User: The target is a GrpB family protein from Bacillales: MITPIVLLEEYNLNWEKQFAYEKDKIIEAIGKHILEIEHIGSTSIKGMVAKPIIDIMVGVKDLQSVAQFVKPLEKIEFEYIHKPELIDRRFFRKGEWGQGICHLHICEISGTEWNEKLSFRDYLRSNPQKAKEYALLKKELASKYTDDRPTYTKKKEPFIRDVIEIAGRELF

The starting design is a 75-residue minibinder: MSRRSRRSRRSRRRARLEAQREASRAVYLPRLLRKPGASPAAVAEFDRVLGSFLDDDSDDGSSSAIIRYLLALIE

The predicted pose of the binder on its target:
């Protein structure tokens, strides 16, 4: 019997507390370089079903400065993981897989990664019907692609892109 | 937590990650191997990118560039 790879949990109020705790630690470690710090992803949307992974996004002026963050973040258990495919984002991970993982994403402020993650979060926070559609989509895909995380992730992309595009038109 | 407990947790993490990699590899590697031009180099790049994707377990599009690249290798 294989434990499903894609496991969704109902919204957990402790996710807000986990974010707040990690935010404080990150600010203590690298705060003078932070322009903005945000809770992103599904765990930042009240009532949203999600994998229990806290996603934090830090906005900086210049990604070249991230080299200075590696050691301070390591001291608070965020490990830098180099991913050549990520041009506009740097990735750090805290915790063990399946045991309260927290991801830290560092992007340039007002860049595409920054704007898209916030637009998605903010639109779903303010549009309960769209949030409900996303929750149902994720549950359907997780059931269908339980052991196929790449396909689960890929099939969410059209919805995510649509929300980002709608949010951008409504803001302008 | 003792040094011995930390080593056990790290060993379990590596085992779980490897199990996930093996499961995902079983789904996708046959598709790669059926492509014209499949090669040991193509398999190595697929394995590298799969590992990169699996390390980023975020739920909401943060892996988009990685997953698009991974799937392009096998389509």
């Amino acid at each position: 019997m294989i434990t499903p790879i894609v496991l969704l949990e109902e919204y957990n109020l402790n996710w807000e507390k986990q974010f707040a705790y990690e935010k404080d630690k990150i600010i203590e470690a690298i705060g003078k370089h932070i322009l903005e710090i945000e809770h992103i992803g599904s765990t930042s949307i009240k009532g949203m079903v999600a994998k229990p992974i806290i996603d934090i996004m830090v906005g900086v002026k210049d990604l070249q400065s991230v080299a200075q963050f590696v050691k301070p973040l390591e001291k608070i258990e965020f490990e830098y993981i180099h991913k050549p495919e990520l041009i506009d984002r740097r990735f750090f991970r805290k915790g063990e897989w399946g045991q309260g993982i927290c991801h830290l994403h560092i992007c340039e402020i007002s860049g595409t990664e920054w704007n898209e993650k916030l637009s998605f979060r903010d639109y779903l926070r303010s549009n309960p019907q769209k949030a409900k559609e996303y929750a149902l989509l994720k549950k359907e895909l997780a059931s269908k692609y339980t052991d196929d995380r790449p396909t689960y992730t890929k099939k969410k992309e059209p919805f995510i892109r649509d929300v980002i595009e709608i949010a951008g038109r409504e803001l302008f | 937590m003792s040094r011995r407990s930390r080593r056990s947790r790290r060993s379990r993490r590596r085992a779980r990650l490897e199990a996930q990699r093996e499961a995902s590899r079983a789904v996708y590697l046959p598709r790669l191997l059926r492509k014209p031009g499949a090669s040991p180099a193509a398999v190595a790049e697929f394995d590298r990118v799969l590992g990169s994707f699996l390390d980023d377990d975020s739920d909401d599009g943060s892996s988009s560039a990685i997953i698009r690249y991974l799937l392009a290798l096998i389509e």

Where does it sit?

Expert: Every structure and outcome here is computed, not measured. The binder's acidic loop between helices 2 and 3 lies among target Lys51, Arg89, Lys138, Arg149 and Lys156. Those helices rest against target Pro150 and Thr153, while helix 1 reaches target Ile5 and Trp97.

User: What does I66D do in helix 3?

Expert: Ile66 leans on target Leu86. The candidate scores level with the start, which remains the working design. Aspartate still touches Leu86, so this contact apparently needs no hydrophobic side chain.

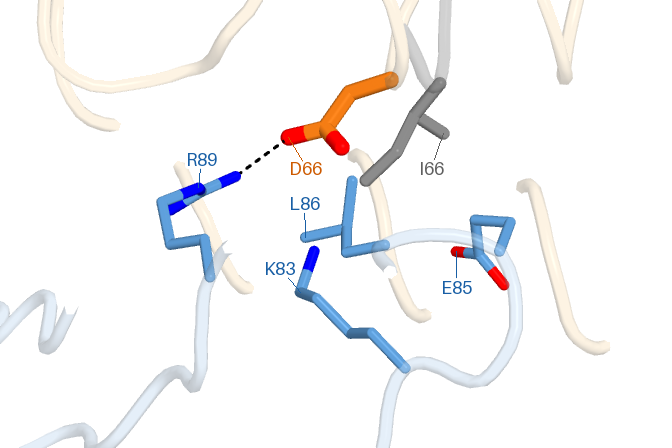
I66D near target Leu86 and Arg89, with the old side chain gray, the new one orange and target residues blue. Only one of the repeated predictions is pictured each time, with dashes for its possible hydrogen bonds; some don't hold up in repeat predictions, and the text doesn't count them.

User: And Q20L with R48K?

Expert: Gln20 in helix 1 touches target Ile5, and Arg48 in helix 2 forms a salt bridge with target Glu85. The pair comes out behind in the prediction. No reliable placement emerges, so contacts cannot explain why, and neither mutation can be singled out.

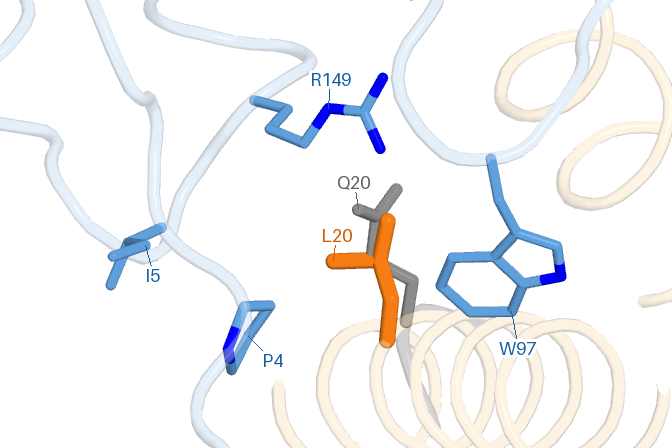
Q20L near target Ile5, Trp97 and Arg149.

User: What about L17I?

Expert: Leu17 in helix 1 rests against target Trp97. Predicted affinity is essentially unchanged. Isoleucine makes no lasting contact, suggesting that this packing contributes little.

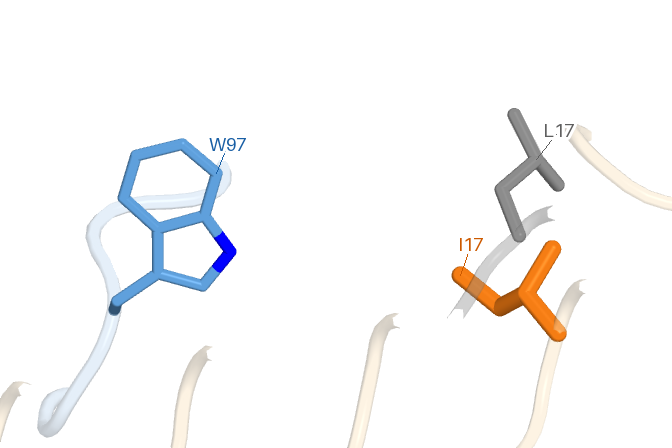
L17I beside target Trp97.

User: Suppose D57T, D59Q, D60R and R68I come together?

Expert: In the loop, Asp57 pairs with target Lys51 and Arg149, Asp59 with Lys138 and Lys156, and Asp60 with Lys138. Binder Arg68 pairs with target Glu157. This candidate scores far below the working design and cannot be placed with confidence. Removing three negative charges and adding a positive one probably suits the basic pocket poorly, though R68I may also contribute.

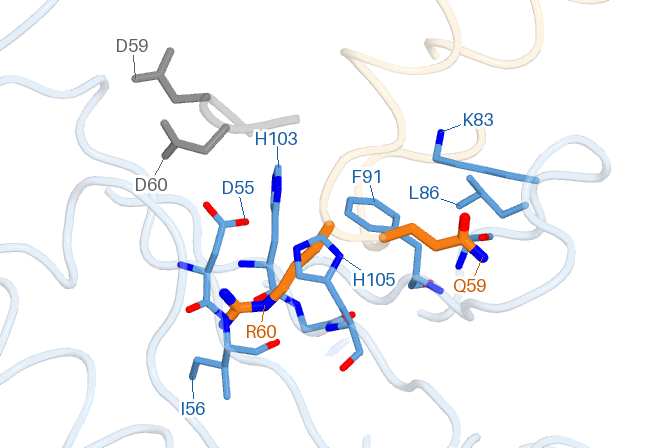
D60R and D59Q laid onto the earlier design's pose, with target Asp55, Phe91 and His103.

User: How does L54Q fare?

Expert: Leu54 in helix 2 hydrogen-bonds through its backbone to target Arg149. Predicted affinity decreases. Glutamine only grazes Arg149, and binder Tyr28 loses a hydrogen bond to target Thr151. A flexible polar side chain may support this helix's position less well.

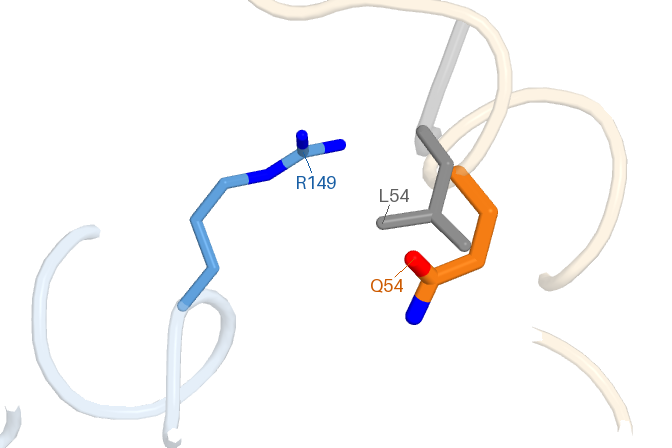
L54Q beside target Arg149.

User: And L17Y plus A65F?

Expert: Leu17 contacts target Trp97, while Ala65 in helix 3 just brushes target Glu85. The prediction is about even. Tyrosine keeps the Trp97 contact and phenylalanine lies against Glu85, but binder Asp57 loses its salt bridge to target Lys51. Gains and losses may cancel.

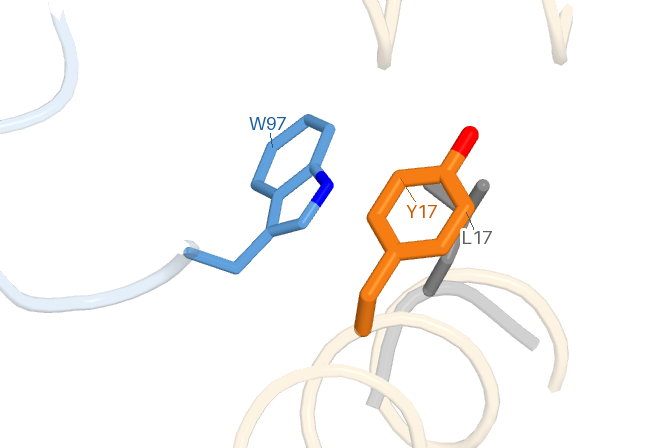
L17Y beside target Trp97.

User: What does Q20N do?

Expert: Gln20 touches target Ile5. The candidate scores about the same as the working design. The shorter amide finds no steady partner, so that contact seems dispensable.

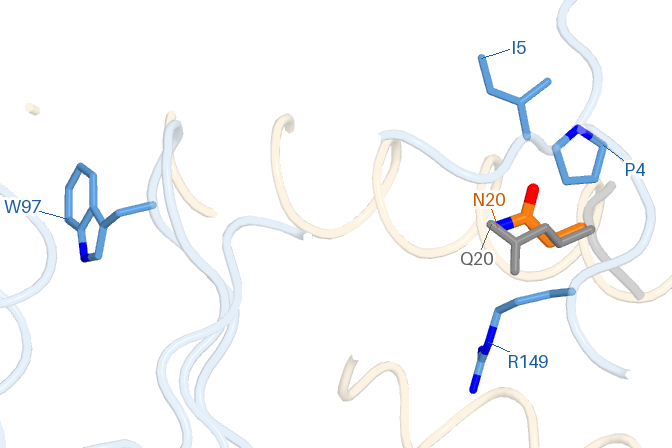
Q20N near target Pro4, Ile5 and Arg149.

User: And S52Y in helix 2?

Expert: Ser52 hydrogen-bonds to target Glu85 and, through its backbone, Lys83. Tyrosine comes out behind in the prediction, without a dependable pose. Its ring may be too bulky for a spot that suits a small hydroxyl.

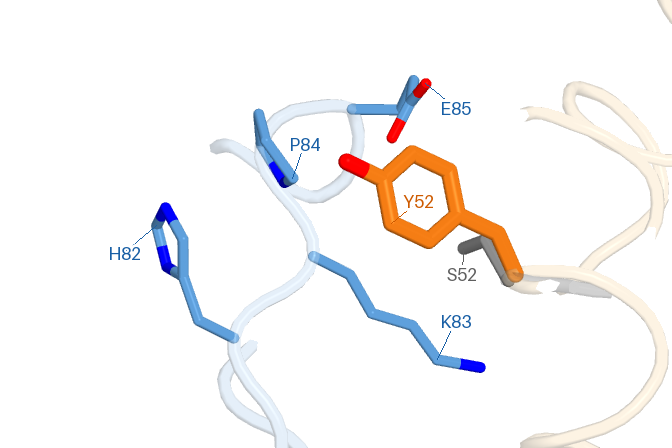
S52Y near target Lys83, Pro84 and Glu85.

User: What about L54Y with S62A?

Expert: Both old residues make backbone hydrogen bonds: Leu54 to target Arg149, and Ser62, at the start of helix 3, to target Arg89. Predicted affinity increases greatly, and this becomes the working design.

Tyr54 only skims target Trp97, Arg149 and Pro150, while Ala62 sits against Arg89. Binder Ser58 now reaches target Ile53, and binder Asp60 gains a backbone hydrogen bond to target Lys117. The mutations flank the loop and may seat it better, but their shares cannot be separated.

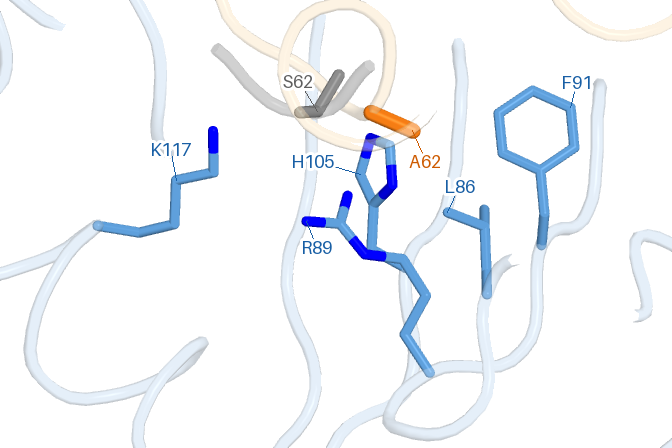
S62A near target Leu86, Arg89 and Lys117.

User: How about R16L, R48K, D55S and R68W?

Expert: Arg16 touches target Thr3. Binder Arg48, Asp55 and Arg68 form salt bridges with target Glu85, Arg93 and Glu157, respectively. The candidate comes out far behind in the prediction.

The binder shifts. Leu16 meets target Trp97, Lys48 has no stable partner, Ser55 hydrogen-bonds to target Lys83, and Trp68 contacts target Lys154 and Glu157. These contacts probably cannot replace the lost charge pairs.

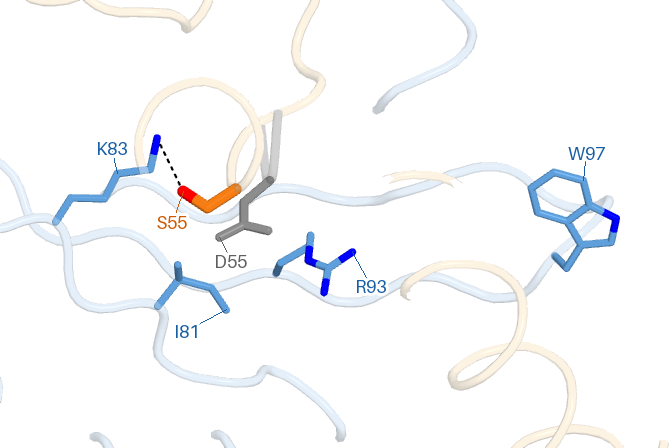
D55S near target Lys83, Arg93 and Trp97.

User: And I67L?

Expert: Ile67 in helix 3 lies against target Pro150 and Thr153. Leucine scores above it and is carried forward. It keeps both contacts and adds target Lys154. Branching farther from the backbone probably fits this surface better, and generally favors a helix.

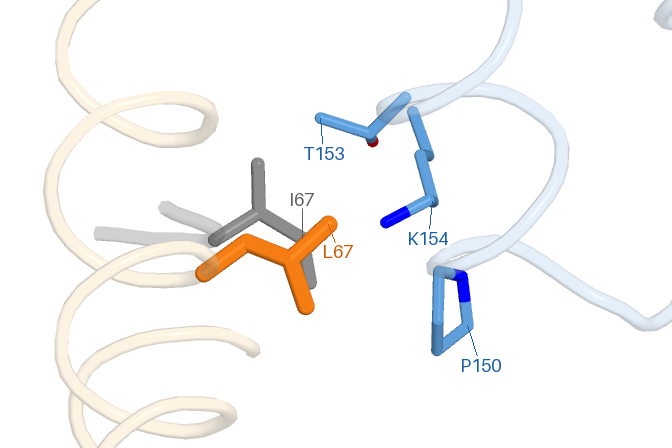
I67L beside target Pro150, Thr153 and Lys154.

User: What does S24A change?

Expert: Ser24 in helix 1 scarcely reaches target Pro150. Predicted affinity holds about steady, so the working design keeps serine. Alanine makes no consistent contact, and the hydroxyl appears unimportant.

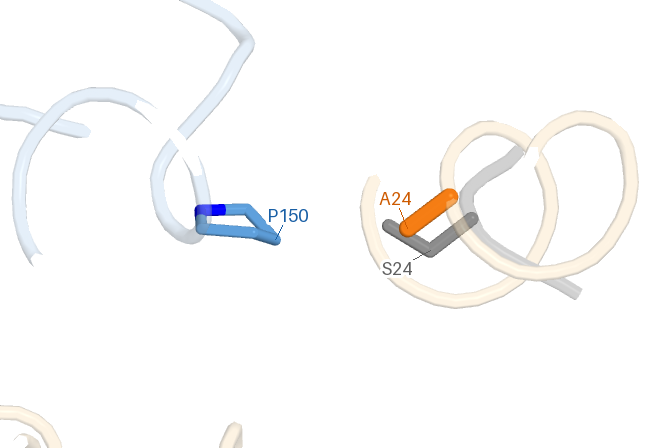
S24A near target Pro150.

User: What if R10M, Q20D, R21Y and S24A are combined?

Expert: All lie in helix 1. Arg10 makes a backbone hydrogen bond to target Gln99, and Gln20 now touches target Ile5 and Asp147 through Arg149. Arg21 rests on target Trp97, and Ser24 grazes target Pro150. The candidate comes out ahead in the prediction and becomes the working design.

Met10 lies against Gln99 and Ala24 against Pro150, while Tyr21 has no steady partner. Asp20 hydrogen-bonds to the backbone of target Asp148 and Arg149. That may outweigh repulsion from target Asp147, which now pairs with binder Arg16, but no single mutation can take the credit.

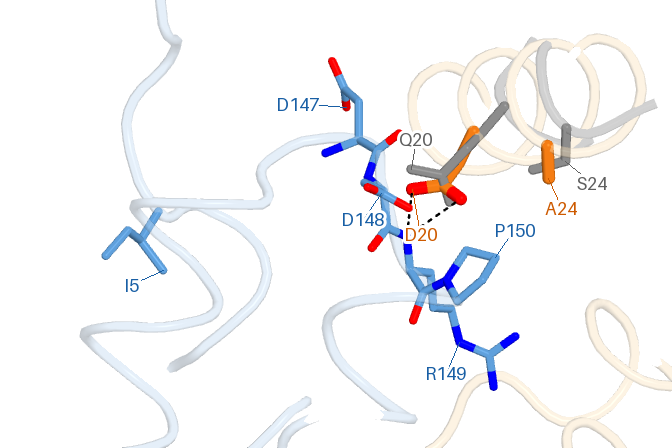
Q20D and S24A near target Asp147, Asp148, Arg149 and Pro150.

User: And D20Q with Y69A?

Expert: Asp20 holds that target backbone, and Tyr69 in helix 3 leans on target Glu85. Predicted affinity decreases. Gln20 merely brushes target Thr146 and Asp147, and binder Arg16 loses its salt bridge, while Ala69 still touches Glu85. This suggests that aspartate's hydrogen bonds matter, although losing the tyrosine ring could too.

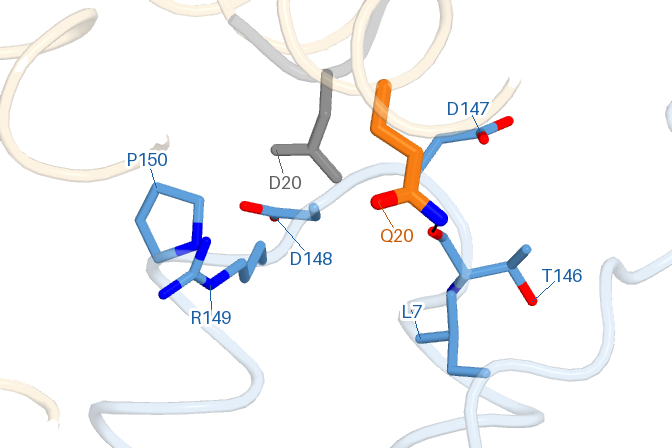
D20Q near target Thr146, Asp147, Asp148 and Arg149.

User: What about M10R, S52P, D57N and G61F?

Expert: Met10 touches target Gln99, and Ser52 bonds to target Lys83 and Glu85. Asp57 now only skims target residues such as Lys51 and Arg149, and the backbone of Gly61 bonds to target Lys117. The candidate scores far below the working design.

The pose moves. Arg10 lacks a stable contact, and Pro52 keeps only the backbone bond to Lys83. Asn57 hydrogen-bonds to Lys51 and Arg149, and Phe61 presses against target Ile40, Gly41, Asp55 and Lys117. Proline may strain helix 2, and replacing glycine may distort the loop, but neither effect is isolated.

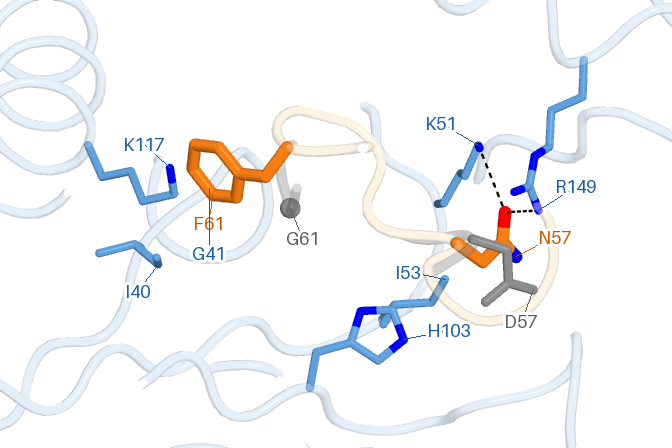
G61F and D57N near target Gly41, Lys51, Lys117 and Arg149.

User: Which design is best overall?

Expert: The one carrying R10M, Q20D, R21Y, S24A, L54Y, S62A and I67L, which scores far above the start and has a confidently predicted interface: MSRRSRRSRMSRRRARLEADYEAARAVYLPRLLRKPGASPAAVAEFDRVLGSFYDDDSDDGASSAILRYLLALIE

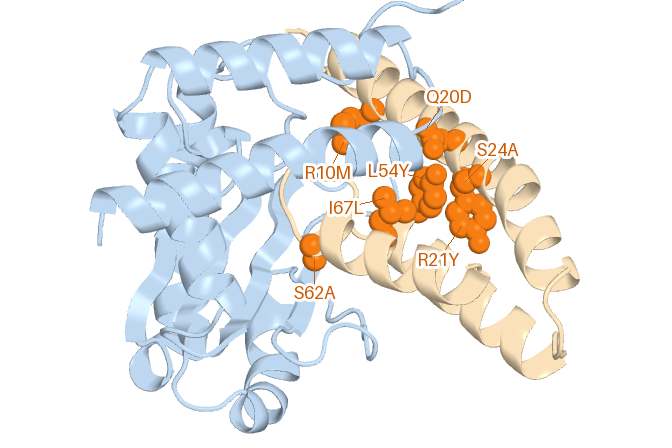
The final complex, with the target pale blue, the binder pale orange and side chains that differ from the start as orange spheres.

User: What does this target want from a binder?

Expert: The predictions favor an acidic loop, with binder Asp59 and Asp60 in the pocket lined by target Lys138 and Lys156. Around it, they favor complementary charges: binder Arg48, Asp55 and Arg68 opposite target Glu85, Arg93 and Glu157. That evidence comes from grouped mutations, as does the support for Tyr54 with Ala62 and for Asp20 against the target backbone.

Hydrophobic binder Phe53 and Leu67 cover target Pro150 and Thr153, with leucine preferred to isoleucine at 67. Binder positions 17, 24 and 66 appear more tolerant. The predictions favor a small hydrogen-bonding residue at 52, and argue against glutamine at 54, stripping the loop's negative charge, or removing the surrounding salt bridges together.